# A minibinder against a DUF2262 domain-containing protein

Target, a DUF2262 domain-containing protein from Gammaproteobacteria: MRLIFDEQEDDWWTCTEHFIKERNETIRLTFTSEEQPSESYINKVLDKLKDIDQLALQAATEILGNYSYEHYKGLGVPEEKLEKEETPEAIFKRAELISIWFMSEECDEFELSFELPWDEYHSYDVEFENNKPLCCAVNG

Starting binder, 68 residues: SRKKLELTDEDLENLRRKYRFYVETGIDPHMVDAYARLVDALEVLRSGGEMKERHRLILERNVRSIRK

Folding the sequences together gives this model.
Amino acid sequence: MRLIFDEQEDDWWTCTEHFIKERNETIRLTFTSEEQPSESYINKVLDKLKDIDQLALQAATEILGNYSYEHYKGLGVPEEKLEKEETPEAIFKRAELISIWFMSEECDEFELSFELPWDEYHSYDVEFENNKPLCCAVNG
Amino acid sequence: SRKKLELTDEDLENLRRKYRFYVETGIDPHMVDAYARLVDALEVLRSGGEMKERHRLILERNVRSIRK
């Protein structure tokens, strides 16, 4: 599989339309690297992405901390965009992965970014270290 | 070694301006938290404090976005 870096700024190298067959989704895939990412760096990332559903489920646990059905219902979010079941599994099913950012060649620190149907104005950015989610930041 | 983004006094003032806007208007409490974290991070760097590379990279991303 060939990666095409069609966007680049300083040390950020982005494949803006990377298809992940496991999720049937296209995402932005970004590499932090002083030079164009090496084949070794790319291969480590691609290997990590084989586990993407496991990582996304773990991320859902952090995203859940930023969700309340009653809160968003009270804001007027339509029922079809709400999720009554406040569990990581339910969040996982509703969260759309939009980007992944690998911050080093070791691929041990990365960020998964999601959009949720009840909050279209924010991204939910989950930081990982060694395949463990650390926190979820809500950004606009 | 990575070429680090030069973070300026103007960047700090711009982050503080964003923070104050969201605090004062109350229109998006999430953005209060977001800008509070960014202001704290830049203040740590200016005081000579330690910062994980991950956090510096996130700060640089947001500074670049605000400069645009």
């Amino acid at each position: 599989m060939r990666l095409i870096f069609d966007e680049q700024e300083d040390d950020w190298w982005t494949c803006t339309e990377h298809f992940i067959k496991e999720r049937n989704e296209t995402i932005r895939l970004t590499f932090t690297s002083e030079e164009q990412p090496s084949e070794s760096y790319i291969n480590k990332v691609l290997d990590k992405l084989k586990d993407i559903d496991q990582l996304a489920l773990q991320a859902a646990t952090e995203i859940l901390g930023n969700y309340s059905y009653e809160h968003y219902k009270g804001l007027g979010v339509p029922e079809e965009k709400l999720e009554k079941e406040e569990t990581p599994e339910a969040i996982f099913k509703r969260a759309e992965l939009i980007s992944i950012w690998f911050m080093s060649e070791e691929c041990d620190e990365f960020e998964l970014s999601f959009e949720l149907p009840w909050d279209e104005y924010h991204s939910y950015d989950v930081e990982f270290e060694n395949n463990k989610p650390l926190c979820c930041a809500v950004n606009g | 070694s990575r070429k680090k983004l030069e973070l300026t006094d103007e960047d700090l003032e711009n982050l503080r301006r964003k923070y104050r806007f969201y605090v004062e208007t109350g229109i998006d409490p999430h953005m209060v938290d977001a800008y509070a974290r960014l202001v704290d991070a830049l203040e740590v760097l200016r005081s000579g404090g330690e910062m994980k590379e991950r956090h510096r990279l996130i700060l640089e991303r947001n500074v670049r976005s605000i400069r645009k």

The site lay mostly on the target's strands, where the nonpolar side chains of W12, W101 and M103 sat among the acidic E9, D10, D11, E109, E111, D125 and E127. Helix 3 of the starting binder met this surface with R54, L57, I58, R61 and R64. Helix 2 and the loop before it reached target H122 and V138 to G140, while the binder's N-terminus touched target D11 and E34.

All structures and effects on binding described here were computed, not measured. Each variant was made from the best design up to that point, called the parent, and compared with it.

## The helix 3 arginines and the face of helix 2

Together, R2->K and R61->Q made for a far worse predicted binder. In the parent, R2 in the N-terminal loop formed a salt bridge with target D11, and R61 lay against target W12 and W101 while pairing with E111 and D125. The variant could not be placed reliably on the target. Lysine keeps a positive charge and glutamine does not, so position 61 was the likelier cause, though it was not changed alone.

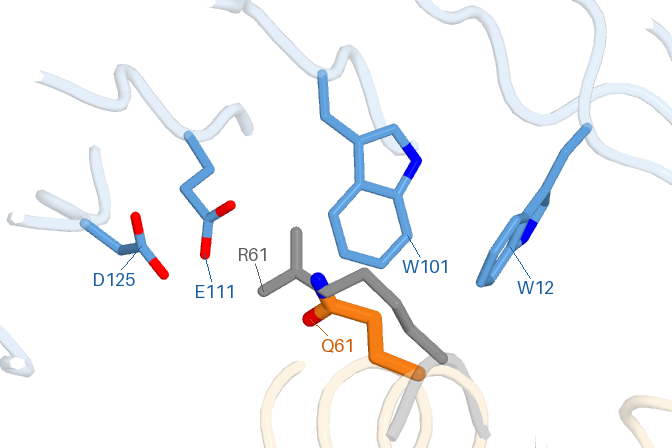
R61->Q laid onto the parent's pose, with the old side chain gray, the new one orange, and target W12, W101, E111 and D125 blue. Here and below, any dashes link polar atoms that lie close in one sampled model; the description keeps to bonds found in a majority of the models.

The binder with R61->I and R64->N was predicted to be a much weaker hit than the parent. Binder R64 had rested on target W12 and formed salt bridges with E9 and D10, so the replacements removed two long, positive side chains from an acidic surface. No dependable binding mode emerged, plausibly because neither new residue could supply that reach or charge.

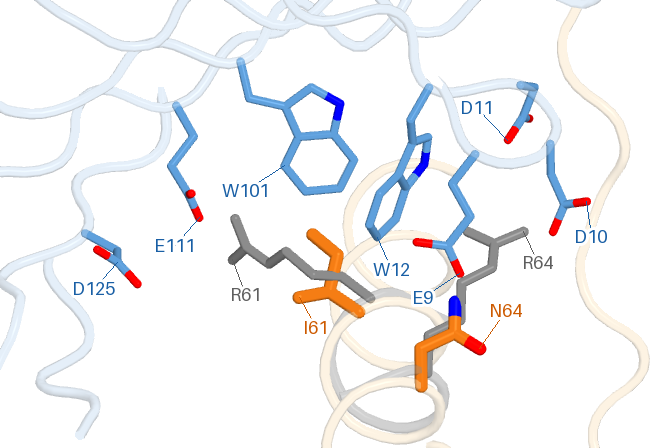
R61->I and R64->N laid onto the parent's pose, near target E9, D10, W12, W101, E111 and D125.

Binding was next evaluated for R17->E with A34->T, which helped in the prediction. Position 17, on helix 1, had no lasting contact with the target before or after. On helix 2, A34 had only grazed target V138 and N139, whereas threonine, with its hydroxyl group, formed a hydrogen bond to the V138 backbone. That bond may explain the gain, although a contribution from E17 could not be excluded. Binder R64 lost its contact with target E9. Both replacements were carried forward.

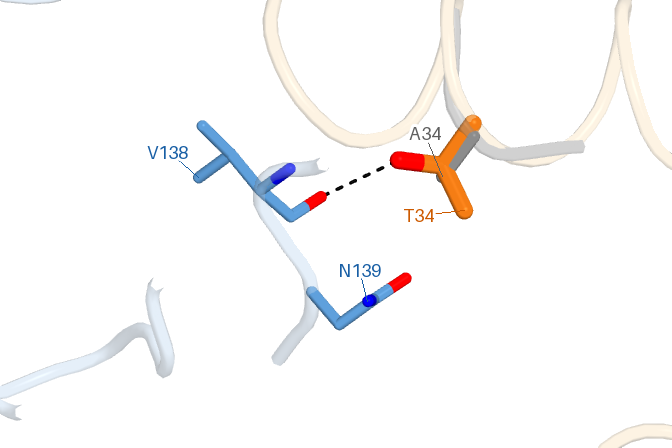
A34->T beside target V138 and N139.

The pair M31->S and R61->Y was expected to weaken the complex greatly. M31 on helix 2 had leaned on target N139, and R61 had still been paired with target E111 and D125. The variant's position on the target was uncertain. Serine offers less packing surface than methionine, and tyrosine, although a reasonable neighbour for tryptophans, cannot replace a salt bridge.

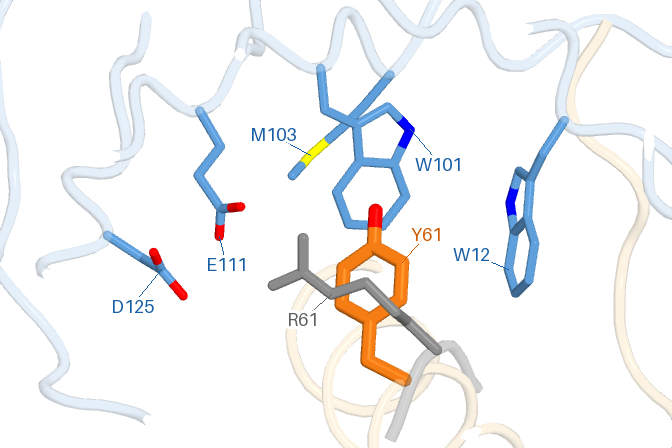
R61->Y laid onto the parent's pose, among target W12, W101, M103, E111 and D125.

## Around the tryptophans and M103

After R37->A and L57->F, the predicted affinity was far lower. R37 on helix 2 had only brushed target A137, but L57 had nestled against target T32, W101 and M103. A rigid phenyl ring may have fitted that patch poorly, though without a trustworthy model of the complex or a separate test of R37->A, this remained an inference.

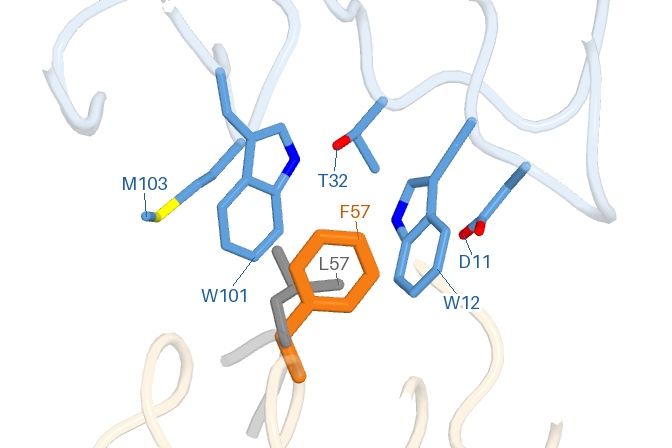
L57->F with target D11, W12, T32, W101 and M103.

Modelling suggested that S1->K with I58->F loosened binding sharply relative to the parent. S1 had made a backbone hydrogen bond with target E34, and I58 had sat against target W101, M103 and E127. No clear bound arrangement was found. Backbone bonds often tolerate a new side chain, which pointed tentatively to the extra bulk at position 58.

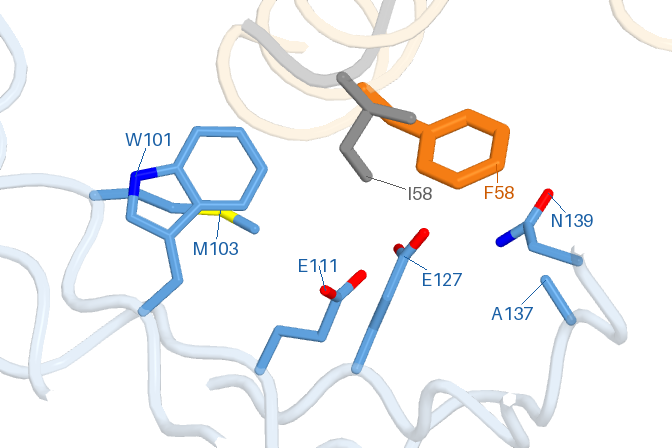
I58->F with target W101, M103, E111, E127, A137 and N139.

Against the target, L57->Y with I58->R made for a much worse binder in the computation, with no well-defined placement. Both aliphatic residues that had covered target W101 and M103 gave way to larger, more polar ones. Arginine might have been expected to suit the nearby acids, but any such attraction apparently did not make up for the disturbed packing.

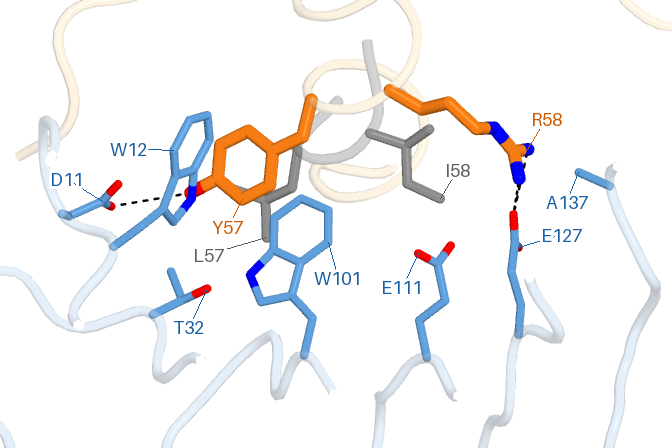
L57->Y and I58->R with target W12, T32, W101, E111 and E127.

The variant carrying R37->Y and R64->I was a far weaker predicted hit than the parent. Binder R37 had little contact to lose, whereas R64 had lain on target W12 and paired with D10. Isoleucine is short, branched and uncharged, so the loss of that pairing was a reasonable explanation, but the modelled complex was too uncertain to show what either new side chain did.

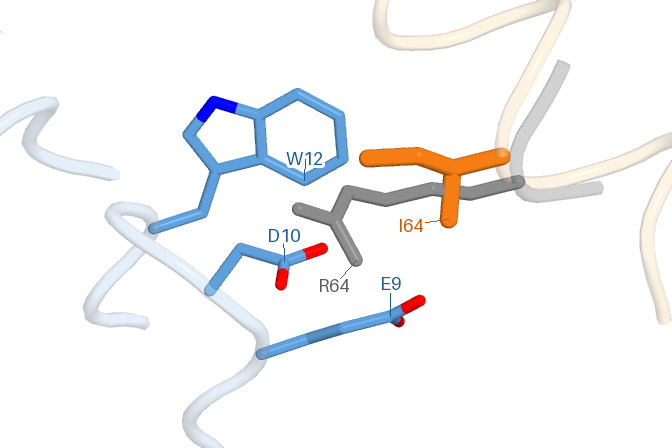
R64->I beside target E9, D10 and W12.

When H30->Y and L57->R were evaluated together, they hurt predicted binding badly. H30 on helix 2 had fitted against target H122 and V138, and L57 against T32, W101 and M103. The variant had no reliable bound position. A larger ring at 30, a charge on the mostly nonpolar patch at 57, or both could have been responsible.

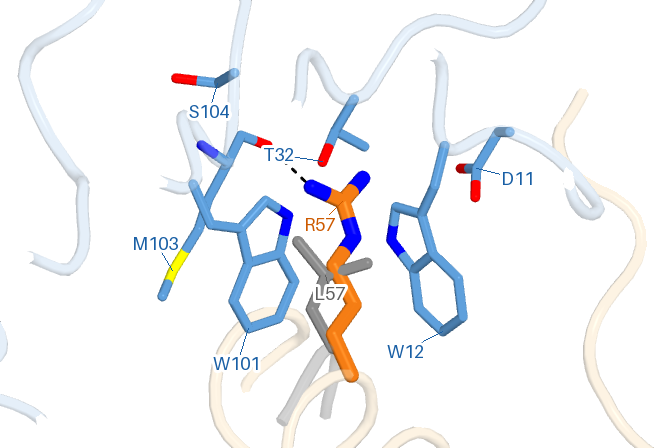
L57->R with target D11, W12, T32, W101, M103 and S104.

On its own, L57->T was expected to weaken the complex severely, and it left the binder without a convincing placement. Threonine is shorter and more polar than leucine and would cover less of target T32, W101 and M103. This parent seemed to depend on the leucine's packing to hold helix 3 in place.

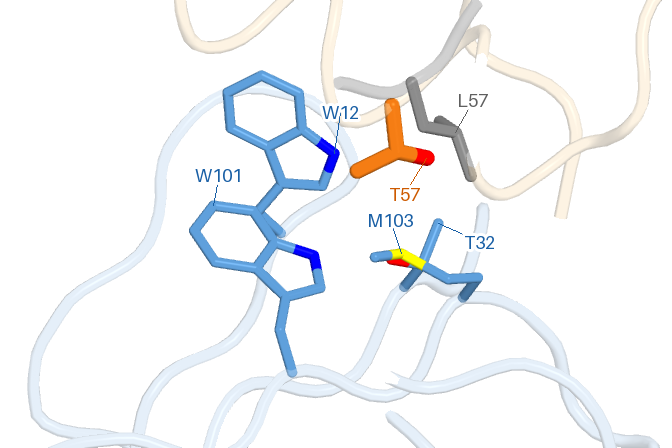
L57->T with target W12, T32, W101 and M103.

## The N-terminus and the flanks of the site

After S1->D and R54->A, the computed affinity was much lower. R54 on helix 3 had run along target M103 and formed salt bridges with E109 and E127, interactions beyond the reach of alanine. Aspartate at position 1 also put a negative charge where the parent had met target E34. Either could have contributed, and no credible complex was obtained.

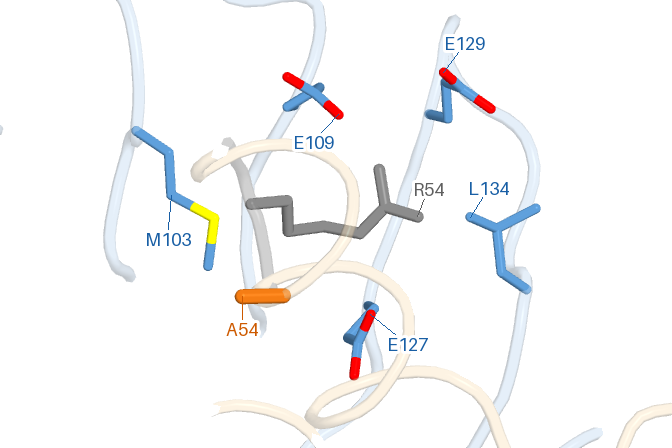
R54->A laid onto the parent's pose, near target M103, E109, E127, E129 and L134.

The modelling indicated that S1->Y with M31->H greatly loosened binding. The parent's contacts at stake were the backbone hydrogen bond between S1 and target E34, and the packing of M31 against target N139. A polar ring may adapt less well than flexible methionine, but the variant could not be positioned with confidence and the two effects were not separated.

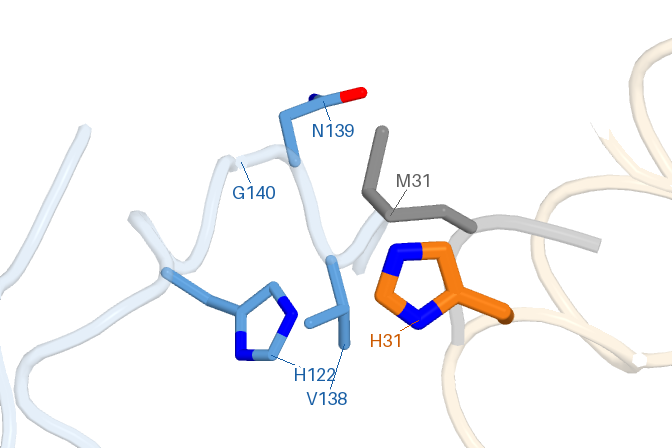
M31->H with target H122, V138, N139 and G140.

## Helices 2 and 3 over the target's strands

The combination of L45->E and I58->R made for a worse predicted binder. Position 45 on helix 2 had no persistent target contact in either form. R58 kept isoleucine's contacts with target W101, M103 and E127 and added salt bridges to E111 and E127, so the contacts alone did not explain the decline. The cost of partly burying a charge, or an effect of E45 on the binder's own fold, might have outweighed the new pairing.

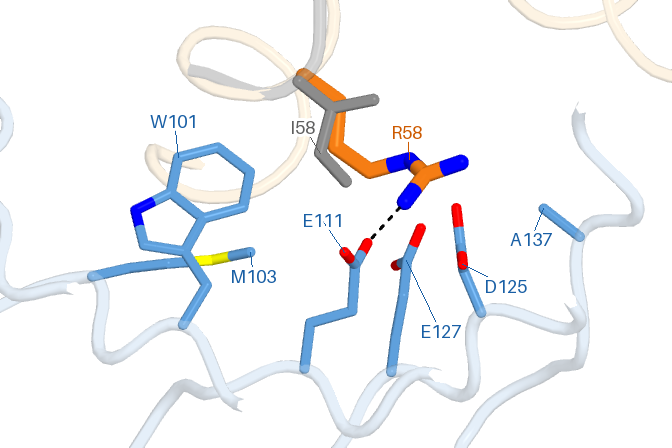
I58->R with target W101, M103, E111, D125, E127 and A137.

Binding was then computed for A41->R with E60->L, and the pair helped. Neither original residue had engaged the target consistently. L60 on helix 3 now lay against target W12, a natural partner for a nonpolar side chain, while binder R61 lost its contact with that ring. R41 on helix 2 only just reached target E127. Both replacements also made the binder more positive, which probably suited the acidic site. Their shares of the gain were unknown, and both passed into the new parent.

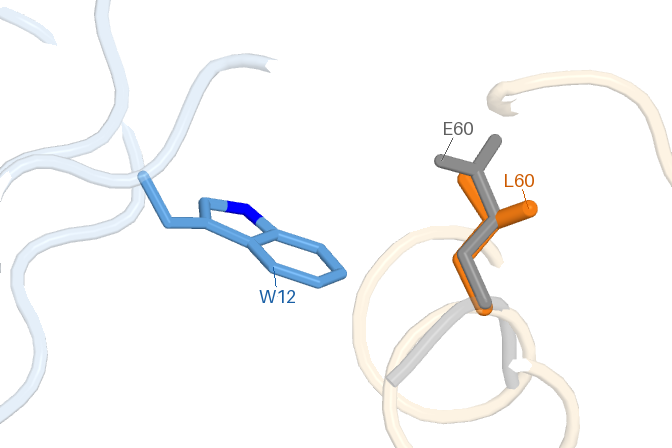
E60->L beside target W12.

Tried again on this parent, L57->T was expected to strengthen the complex, and it was kept. Threonine touched target W101 and M103, just as leucine had in this background. Elsewhere, binder R41 and K52 gained salt bridges to target E127 and E129 respectively, and R54 gained a backbone hydrogen bond with target E109. Binder I58 lost contact with target W101, and binder K68 lost a salt bridge to target E9.

Only R41 and L60 distinguished this variant from the earlier one with T57. They may have anchored the binder well enough for a smaller residue at 57 to let it settle toward target E109, E127 and E129.

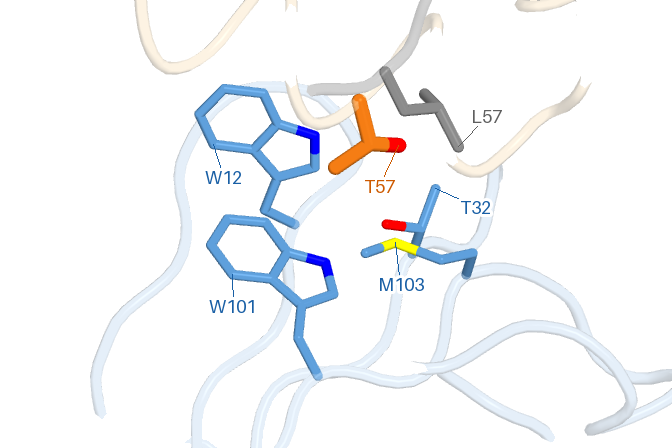
L57->T among target W12, T32, W101 and M103.

The modelled complex suggested that I58->K loosened binding by a wide margin, so the parent was retained. Lysine exchanged isoleucine's packing against target M103 and E127 for salt bridges with E111 and D125. Binder T57 picked up a contact with target W12, but R41 lost its salt bridge to target E127 and binder N62 lost its hydrogen bond to target N139. Pairing with acids already served by R61 seemed poor compensation for these losses.

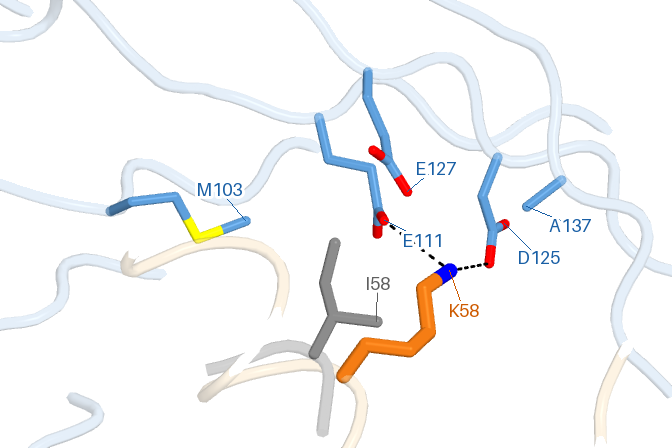
I58->K with target M103, E111, D125, E127 and A137.

## The interface as a whole

The best design carried R17->E, A34->T, A41->R, L57->T and E60->L, and was predicted to bind far better than the starting binder, with a confidently modelled interface.

Final binder: SRKKLELTDEDLENLREKYRFYVETGIDPHMVDTYARLVDRLEVLRSGGEMKERHRTILLRNVRSIRK

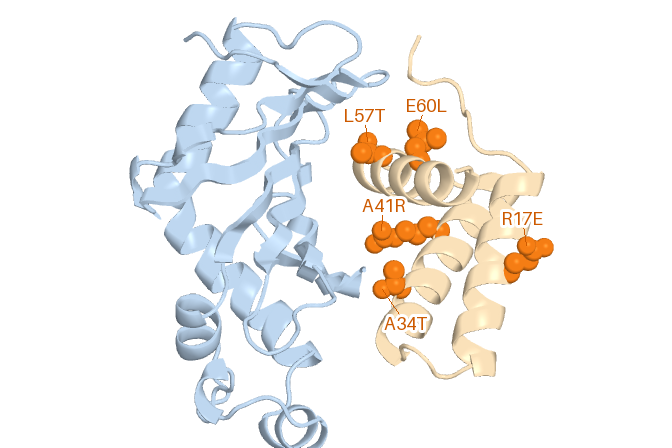
The final complex, with the target pale blue, the binder pale orange, and side chains that differ from the start shown as orange spheres.

The predictions favored a helix 3 with compact, uncharged side chains on the target's nonpolar patch: isoleucine at 58 against M103, leucine at 60 against W12, and leucine or threonine at 57 against W101 and M103. Threonine was preferred only once R41 and L60 were present.

Around that patch they favored long, positive side chains, with binder R54 paired to target E109 and E127, R61 to E111 and D125, and R64 to E9 and D10, supported by binder R41, K52 and R56. On helix 2, the favored design kept H30 against target H122 and V138 and M31 against N139, and had a small hydrogen-bonding residue at 34 for the V138 backbone.

The predictions went against every variant that removed arginine from 54, 61 or 64, or put an aromatic ring or a positive charge at 57 or 58. Most of those variants carried a second replacement, so the evidence on single positions was suggestive. The clearest change to avoid was lysine at 58, where new salt bridges came with much weaker predicted binding.